# Editing a minibinder against a Planctomycetaceae protein

The binder covers a surface made mostly of beta strands and neighbouring loops, where hydrophobic side chains lie among charged ones. The target is a carboxypeptidase regulatory-like domain-containing protein from Planctomycetaceae, possibly just one domain of it.

Target sequence: MNNGTLKNGSRFSVPSCLLWLALSAIAGCWGGSGALPYERAAVSGTVTWKGSPLESGMIRFVPDTEVIKGQVAGKPVFGRIENGNYQIPADKGPTVGKNRVEITSYRKTGKKRQEEDSVIEEQVQFLPDNYNTNSSLTADVTAGENAINFDL

Starting binder, a helical protein of 94 residues: QSLRAVLRGADRADARELKAKAARVIAAFQNGASEAEKRRAMRELYEYMKKHFPELEEYYEEIGEVLENPEKDAELVYPMAVVIYNEAKDVLAQ

Predicted starting complex, target first:
Amino acid sequence: MNNGTLKNGSRFSVPSCLLWLALSAIAGCWGGSGALPYERAAVSGTVTWKGSPLESGMIRFVPDTEVIKGQVAGKPVFGRIENGNYQIPADKGPTVGKNRVEITSYRKTGKKRQEEDSVIEEQVQFLPDNYNTNSSLTADVTAGENAINFDL
Amino acid sequence: QSLRAVLRGADRADARELKAKAARVIAAFQNGASEAEKRRAMRELYEYMKKHFPELEEYYEEIGEVLENPEKDAELVYPMAVVIYNEAKDVLAQ
Repeated sequence: MNNGTLKNGSRFSVPSCLLWLALSAIAGCWGGSGALPYERAAVSGTVTWKGSPLESGMIRFVPDTEVIKGQVAGKPVFGRIENGNYQIPADKGPTVGKNRVEITSYRKTGKKRQEEDSVIEEQVQFLPDNYNTNSSLTADVTAGENAINFDL
Repeated sequence: QSLRAVLRGADRADARELKAKAARVIAAFQNGASEAEKRRAMRELYEYMKKHFPELEEYYEEIGEVLENPEKDAELVYPMAVVIYNEAKDVLAQ
């Protein structure tokens, strides 16, 4: 009877279930392979223009945190503004951290415009450039739910 | 990086085609086109952006989700097409 192997390997064996638990801990905060990790959060709030609710528009959150190796963690997201309110649920929400914010609101002019094979009613940007193209708006997004308002 | 900045750096022919495809989406929605016509316009815009403007993923990703999920609310598609169209128009006018 040869019992010479009991001492050599069994003492340091790690149960397979512990290895699986360690692997599962990685999945919660990564946005994708090769990208910097980031977390998303829910945001909602109001948008006013000269004291009145902005009737309609779009809000864009752009991650504006520390640049690491030429990259900023996260990605831009959109929300619709309706009757001065916007809401973006956490699963599609902006990146936690500092964000640059752009707000647009296009209005129909009543004028028709020919665009190659299409006729459309013209729309123009209602808001000044400093809220969109040249925006200085910012938001600090924290984990969980955020209420963030913009008085334009 | 902003939509306008990306378009200013693009080939003008690409920006012109983007404008035309966004205009077709706008027209389909404004004119109450059939769902098939709206979806065709949306798919053409989505596929063009994915190929020629991959850095603008936040714009075409929403359209792609609506195309892949018939029950998904398309509330952002029309206003997004309006933004794309007008930014391309403004860049081309410069």

All structures and outcomes here are model predictions, untested by experiment. Each step edits the incumbent, the best binder so far, and is compared with it.

## Step 1: aspartate in place of Glu58, leucine in place of Met80

What follows from a shorter acid in helix 4 and a branched side chain in helix 5?

Result: The design ranks about level, and neither edit is kept. Asp58 preserves the salt bridge to target Arg60 and the contacts with target Pro76 and Phe78. Leu80, like methionine, rests against target Met58 and Phe78, so the interface chemistry hardly changes.

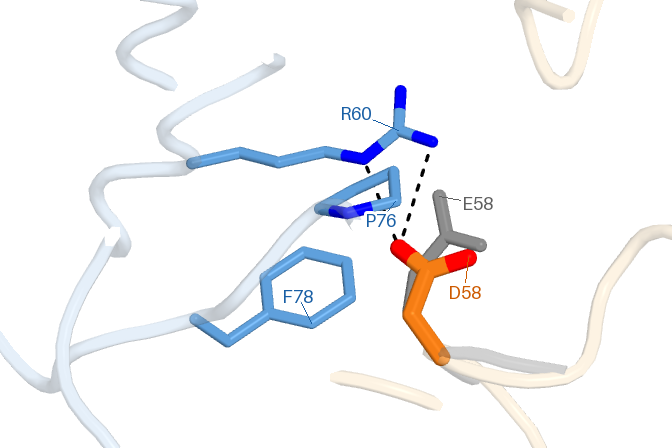
Aspartate in place of Glu58 near target Arg60, Pro76 and Phe78, with the old side chain gray, the new one orange and target residues blue. Only one of the repeated predictions is pictured each time, with dashes for its possible hydrogen bonds; the discussion ignores those that don't recur across predictions.

## Step 2: aspartate in place of Glu58, tyrosine in place of Val83

How does the shorter acid fare alongside a ring in helix 5?

Result: The ranking holds steady, and the incumbent stays. Tyr83 retains valine's contact with target Tyr106 and reaches target Met58 too. Asp58 still pairs with target Arg60 but leaves target Phe78, so gain and loss may cancel.

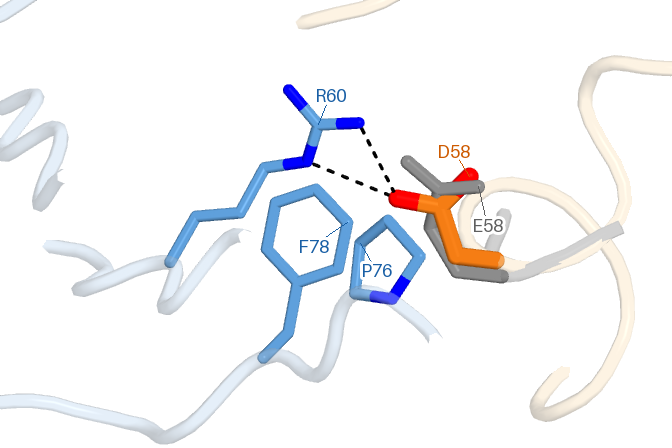
Aspartate in place of Glu58, with target Arg60, Pro76 and Phe78.

## Step 3: lysine in place of Ala20, phenylalanine in place of Tyr59

What if helix 2 gains a charge and helix 4 loses a hydroxyl?

Result: By the model, binding is about as likely, and both edits are dropped. Lys20 forms a salt bridge with target Glu116, which alanine only grazes, while Phe59 keeps the contact with target Phe78. Exposed salt bridges often add little because they compete with water.

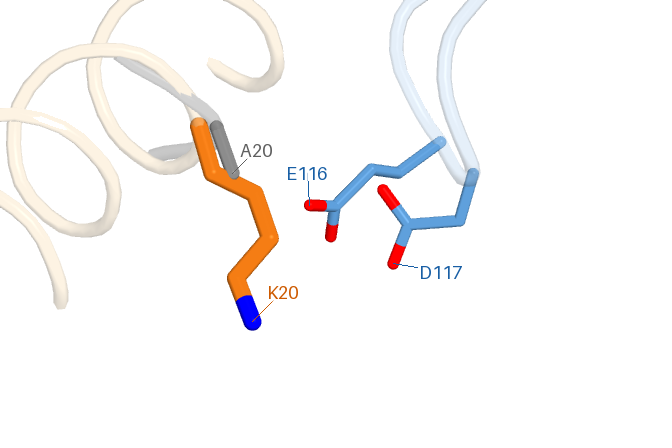
Lysine in place of Ala20, with target Glu116 and Asp117.

## Step 4: asparagine in place of both Glu58 and Lys72

What do neutral amides do in helix 4 and the following loop?

Result: The design ranks much the same and is set aside. Asn58 trades the salt bridge to target Arg60 for a hydrogen bond and loses target Phe78. Asn72 hydrogen-bonds to target Lys92, replacing a close approach of positive charges, which may compensate.

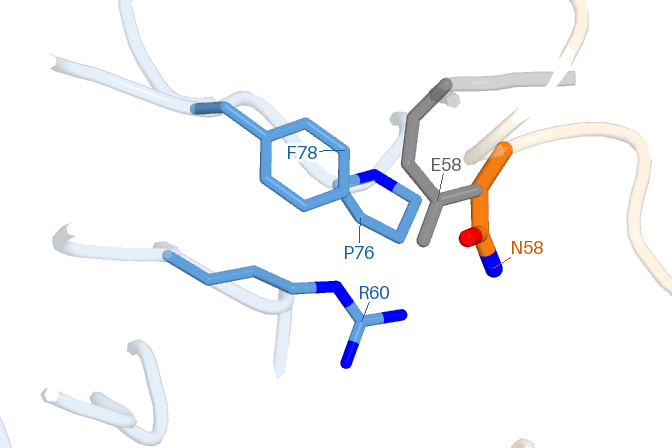
Asparagine in place of Glu58, with target Arg60, Pro76 and Phe78.

## Step 5: leucine in place of Ile26, tyrosine in place of Pro79

How do an isomer in helix 2 and an aromatic residue in helix 5 compare?

Result: They leave the ranking about unchanged and are not kept. Leu26 meets target Ile120 as isoleucine does. Proline touches only target Met58, whereas Tyr79 also reaches target Gly57 and hydrogen-bonds to the target backbone from Thr104 to Tyr106. The contacts do not explain why this brings no gain.

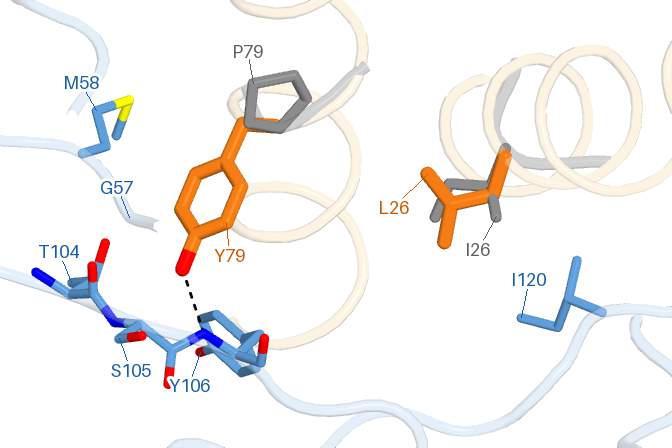
Tyrosine in place of Pro79 and leucine in place of Ile26, with target Gly57, Met58, Thr104, Ser105, Tyr106 and Ile120.

## Step 6: asparagine in place of Ser2, isoleucine in place of Val82

Does a little more bulk near the N-terminus and in helix 5 matter?

Result: The design ties with the incumbent, which remains. Asn2, like serine, only brushes target Arg60. Ile82 lies against target Tyr106 and Gln123 as valine does, suggesting room for an extra carbon.

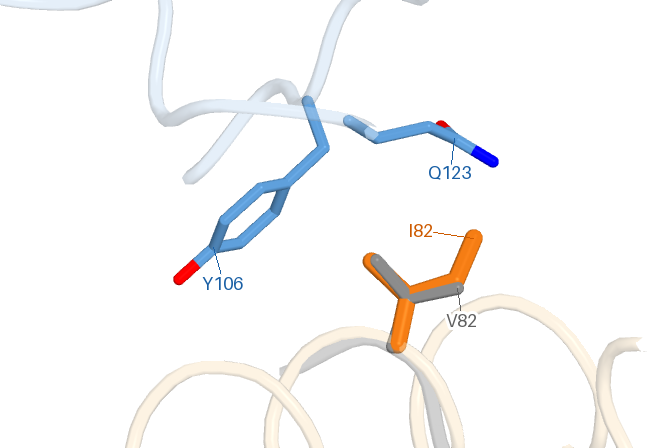
Isoleucine in place of Val82, with target Tyr106 and Gln123.

## Step 7: valine in place of Ala20, tyrosine in place of Val83

What happens when side chains in helices 2 and 5 both grow?

Result: The design ranks higher and becomes the incumbent, carrying both edits forward. Val20 turns a glancing touch on target Glu116 into firm contact. Tyr83 extends beyond target Tyr106 to Met58 and Thr104. Broader packing plausibly helps, but Tyr83 brings no gain in step 2, so the credit stays with the pair.

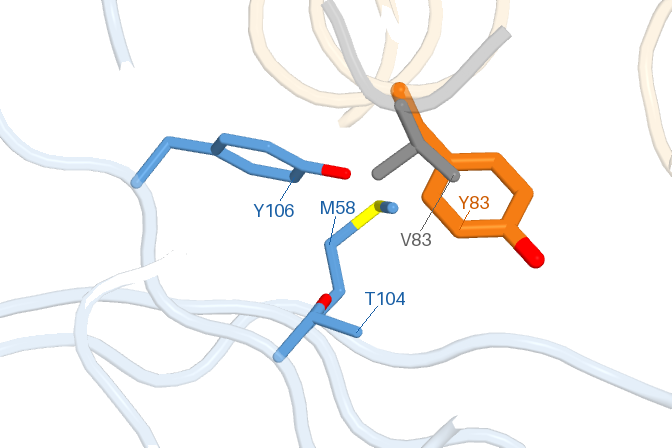
Tyrosine in place of Val83, with target Met58, Thr104 and Tyr106.

## Step 8: tryptophan in place of Glu58, aspartate in place of Leu76

What if helix 4 gives up an acid and helix 5 acquires one?

Result: This design is less likely to bind, by the model, and is discarded. Trp58 keeps only target Pro76, losing Arg60 and Phe78. Asp76 forms a salt bridge with target Arg80 but abandons leucine's contacts with target Met58, Phe78 and Gly79. Either loss could be responsible.

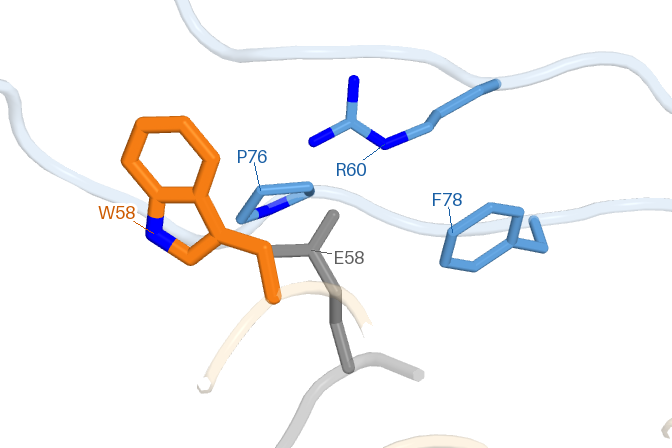
Tryptophan in place of Glu58, with target Arg60, Pro76 and Phe78.

## Step 9: lysine in place of Arg24, aspartate in place of Leu76

How does that same aspartate fare with a different base in helix 2?

Result: The ranking is about even, so the incumbent stands. Lys24 loses the salt bridge to target Asp117 and merely skims target Ser118. Asp76 again exchanges hydrophobic contacts for pairing with target Arg80. Its tolerance here suggests that Trp58 is the larger problem in step 8.

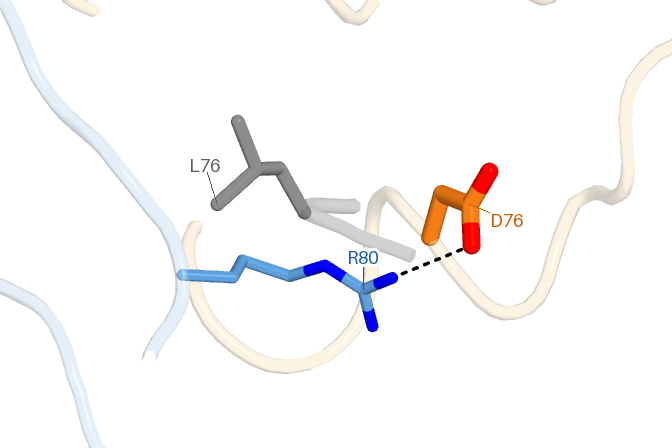
Aspartate in place of Leu76 beside target Arg80, with the old binder superimposed on the new pose.

## Step 10: isoleucine in place of Leu76, lysine in place of Tyr85

What comes of moving a branch and exchanging a ring for a charge in helix 5?

Result: The design ranks far lower, and both edits are dropped. Ile76 keeps leucine's contacts except target Phe78. Lys85 makes a salt bridge with target Glu115 but gives up tyrosine's packing against target Glu115 and Ile120. Since position 76 tolerates even aspartate, the lost ring is the likelier cause.

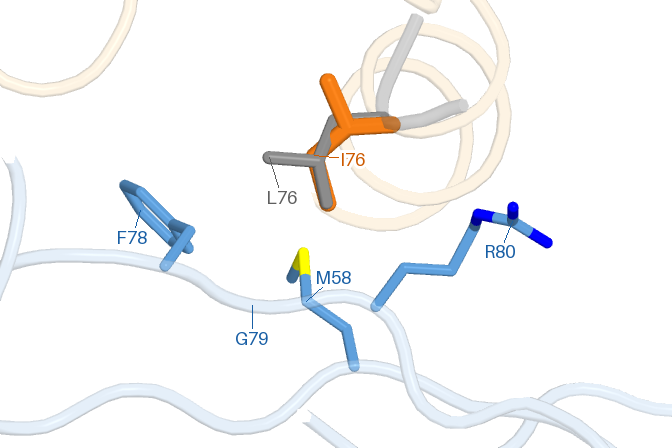
Isoleucine in place of Leu76, with target Met58, Phe78, Gly79 and Arg80.

## Step 11: asparagine in place of Ala23, phenylalanine in place of Val82

How does the interface respond to enlarging these small residues in helices 2 and 5?

Result: Binding becomes much less likely, by the model, and the incumbent stays. Asn23 adds target Ile120 to its contact with Glu115, and Phe82 keeps target Tyr106 and Gln123. However, binder Leu76 and Met80 both lose target Met58. Extra bulk may shift helix 5, though neither edit can be singled out.

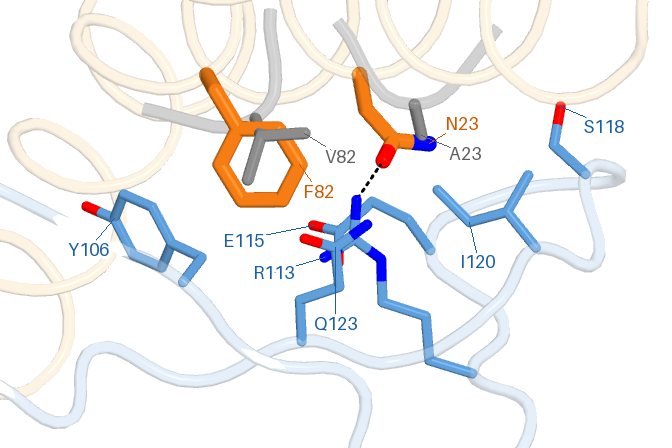
Asparagine in place of Ala23 and phenylalanine in place of Val82, with target Tyr106, Arg113, Glu115, Ser118, Ile120 and Gln123.

## Step 12: glutamate in place of Gln30, leucine in place of Met80

What does an acid in helix 2 do alongside leucine in helix 5?

Result: The ranking barely moves, and neither edit is adopted. Glu30 loses target Ile120 but still hydrogen-bonds to the backbone of target Glu121, perhaps the more useful contact. Leu80 again matches methionine against target Met58 and Phe78.

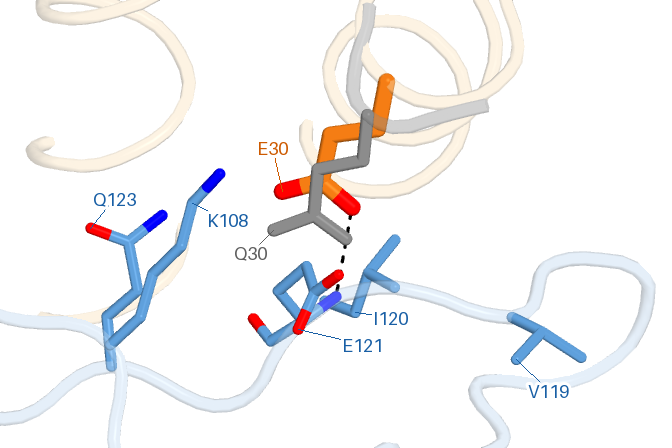
Glutamate in place of Gln30, with target Lys108, Val119, Ile120, Glu121 and Gln123.

## Step 13: aspartate in place of Glu58, asparagine in place of Glu75

What if both glutamates shorten and the one in helix 5 loses its charge?

Result: The design ranks alongside the incumbent without replacing it. Asp58 holds target Arg60 and Pro76 but slips off Phe78. Asn75 rests against target Arg80 like the incumbent's glutamate, which forms no salt bridge there, so the charge seems dispensable.

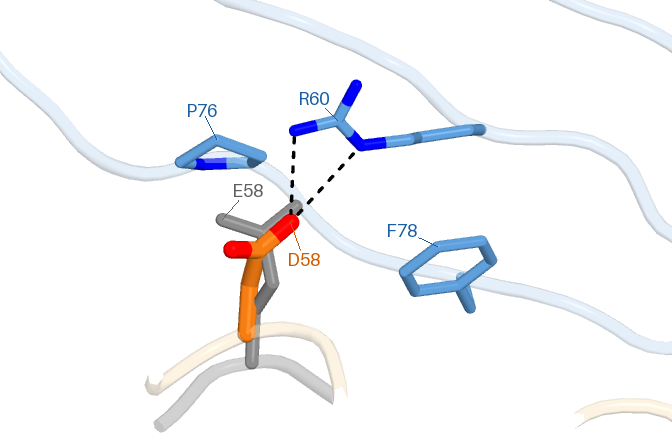
Aspartate in place of Glu58, with target Arg60, Pro76 and Phe78.

## Step 14: serine in place of Ala27, glutamine in place of Tyr83

How do a hydroxyl in helix 2 and an amide in helix 5 fare?

Result: The model finds binding about equally likely, and the edits are left behind. Ser27 hydrogen-bonds to the backbone of target Val119, which alanine hardly reaches. Gln83 loses target Thr104 but retains Met58 and Tyr106, suggesting that a ring is not essential here.

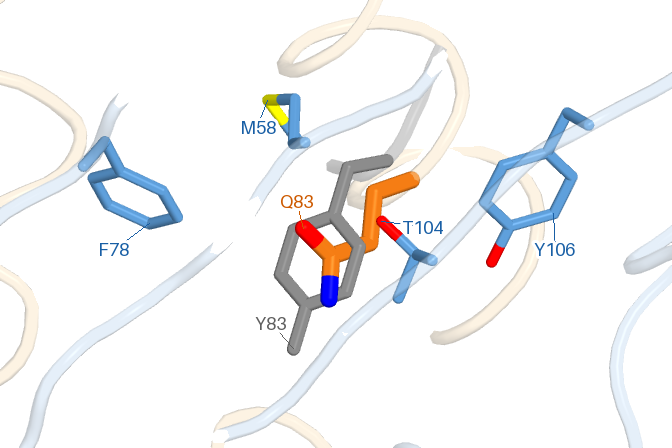
Glutamine in place of Tyr83, with target Met58, Phe78, Thr104 and Tyr106.

## Step 15: asparagine in place of Glu58, threonine in place of Glu65

What happens when helix 4 sheds both of these negative charges?

Result: The rank is essentially unchanged, as is the incumbent. Asn58 keeps its packing and hydrogen-bonds to target Arg60 and the backbone of target Pro76, apparently an adequate substitute for the salt bridge. Thr65 loses target Lys92 and finds no lasting partner, at little evident cost.

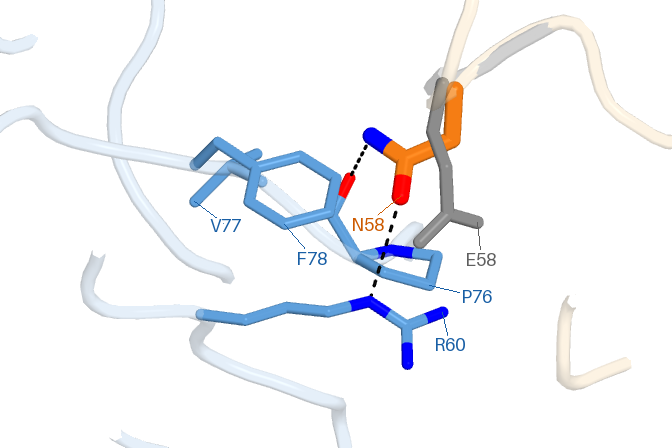
Asparagine in place of Glu58, with target Arg60, Pro76, Val77 and Phe78.

## Step 16: tyrosine in place of Lys19, alanine in place of Glu58

How do uncharged replacements in helices 2 and 4 compare?

Result: The design ranks much lower and is discarded. Tyr19 stays against target Glu115, with a hydrogen bond replacing the salt bridge. Ala58 loses target Arg60 and scarcely reaches target Pro76 and Phe78. Like tryptophan, and unlike aspartate or asparagine, it leaves that arginine without its polar partner, though Tyr19 may share the blame.

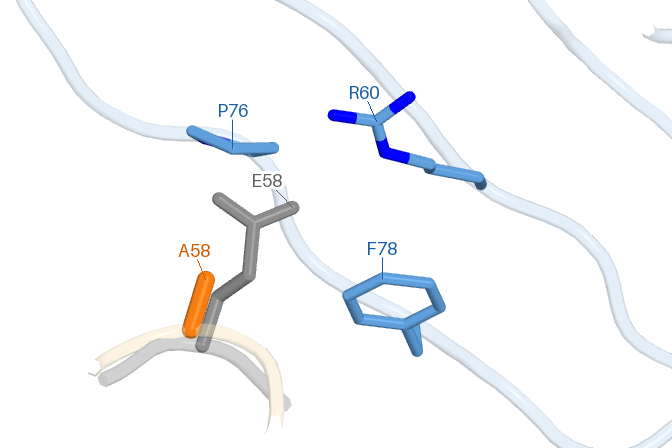
Alanine in place of Glu58, with target Arg60, Pro76 and Phe78.

## Step 17: glutamate in place of Lys19, phenylalanine in place of Leu76

What follows from reversing a charge in helix 2 and adding a ring to helix 5?

Result: By the model, binding is less likely, so neither edit survives. Glu19 faces target Glu115 with a matching negative charge, replacing a salt bridge. Phe76 keeps target Met58, Gly79 and Arg80 but loses Phe78. Repulsion is a plausible cause, although it is not isolated.

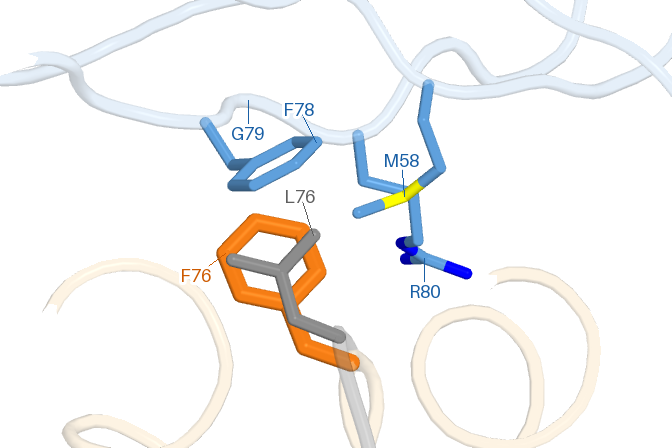
Phenylalanine in place of Leu76, with target Met58, Phe78, Gly79 and Arg80.

## Step 18: aspartate in place of Glu58, leucine in place of Pro79

How does the shorter acid combine with leucine in helix 5?

Result: The design ranks higher and takes over as the incumbent with both edits. Asp58 preserves glutamate's contacts. Leu79 leaves target Met58 for Gly57 and Arg80, while binder Arg4 gains a salt bridge to target Asp129. Earlier pairings with Asp58 rank level, hinting that leucine's new packing helps. Removing proline may not suffice, since Tyr79 brings no gain in step 5.

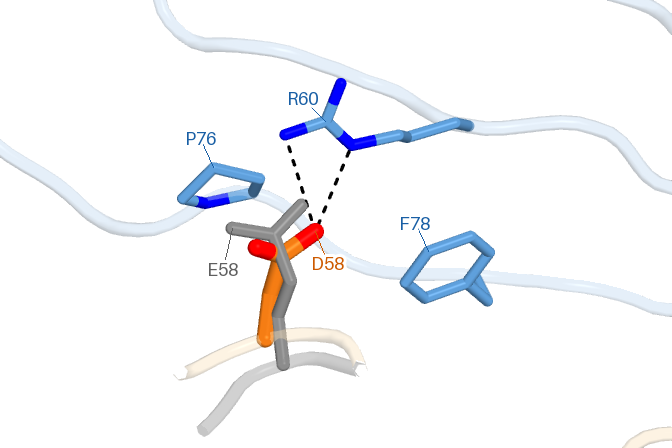
Aspartate in place of Glu58, with target Arg60, Pro76 and Phe78.

## The final design

The best design overall comes from step 18. It carries Val20, Asp58, Leu79 and Tyr83, ranks higher than the starting binder, and has a confidently predicted interface.

Final sequence: QSLRAVLRGADRADARELKVKAARVIAAFQNGASEAEKRRAMRELYEYMKKHFPELEDYYEEIGEVLENPEKDAELVYLMAVYIYNEAKDVLAQ

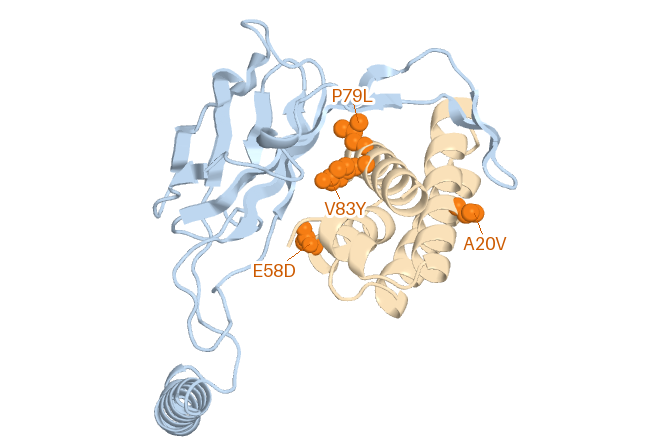
The final complex, with the target pale blue, the binder pale orange and side chains that differ from the start as orange spheres.

## What this target wants from a binder

Edits come in pairs, so these preferences are inferences. The predictions favor a largely hydrophobic helix 5 across the target's strands: leucine at binder position 79, methionine or leucine at 80, valine or isoleucine at 82, and tyrosine at 83, where glutamine is also tolerated. Binder Tyr85 appears important for covering target Glu115 and Ile120.

In helix 4, they favor aspartate, glutamate or asparagine at binder position 58 as a polar partner for target Arg60. In helix 2, they favor lysine at 19 facing target Glu115, valine at 20 against target Glu116, and alanine at 23. The charges at binder positions 65 and 75 seem less important.

The predictions argue against tryptophan or alanine at binder position 58, glutamate or tyrosine at 19, lysine at 85, and combined extra bulk at 23 and 82. A new salt bridge does not reliably lift the ranking, whereas both improvements include a new hydrophobic side chain that fits against the target.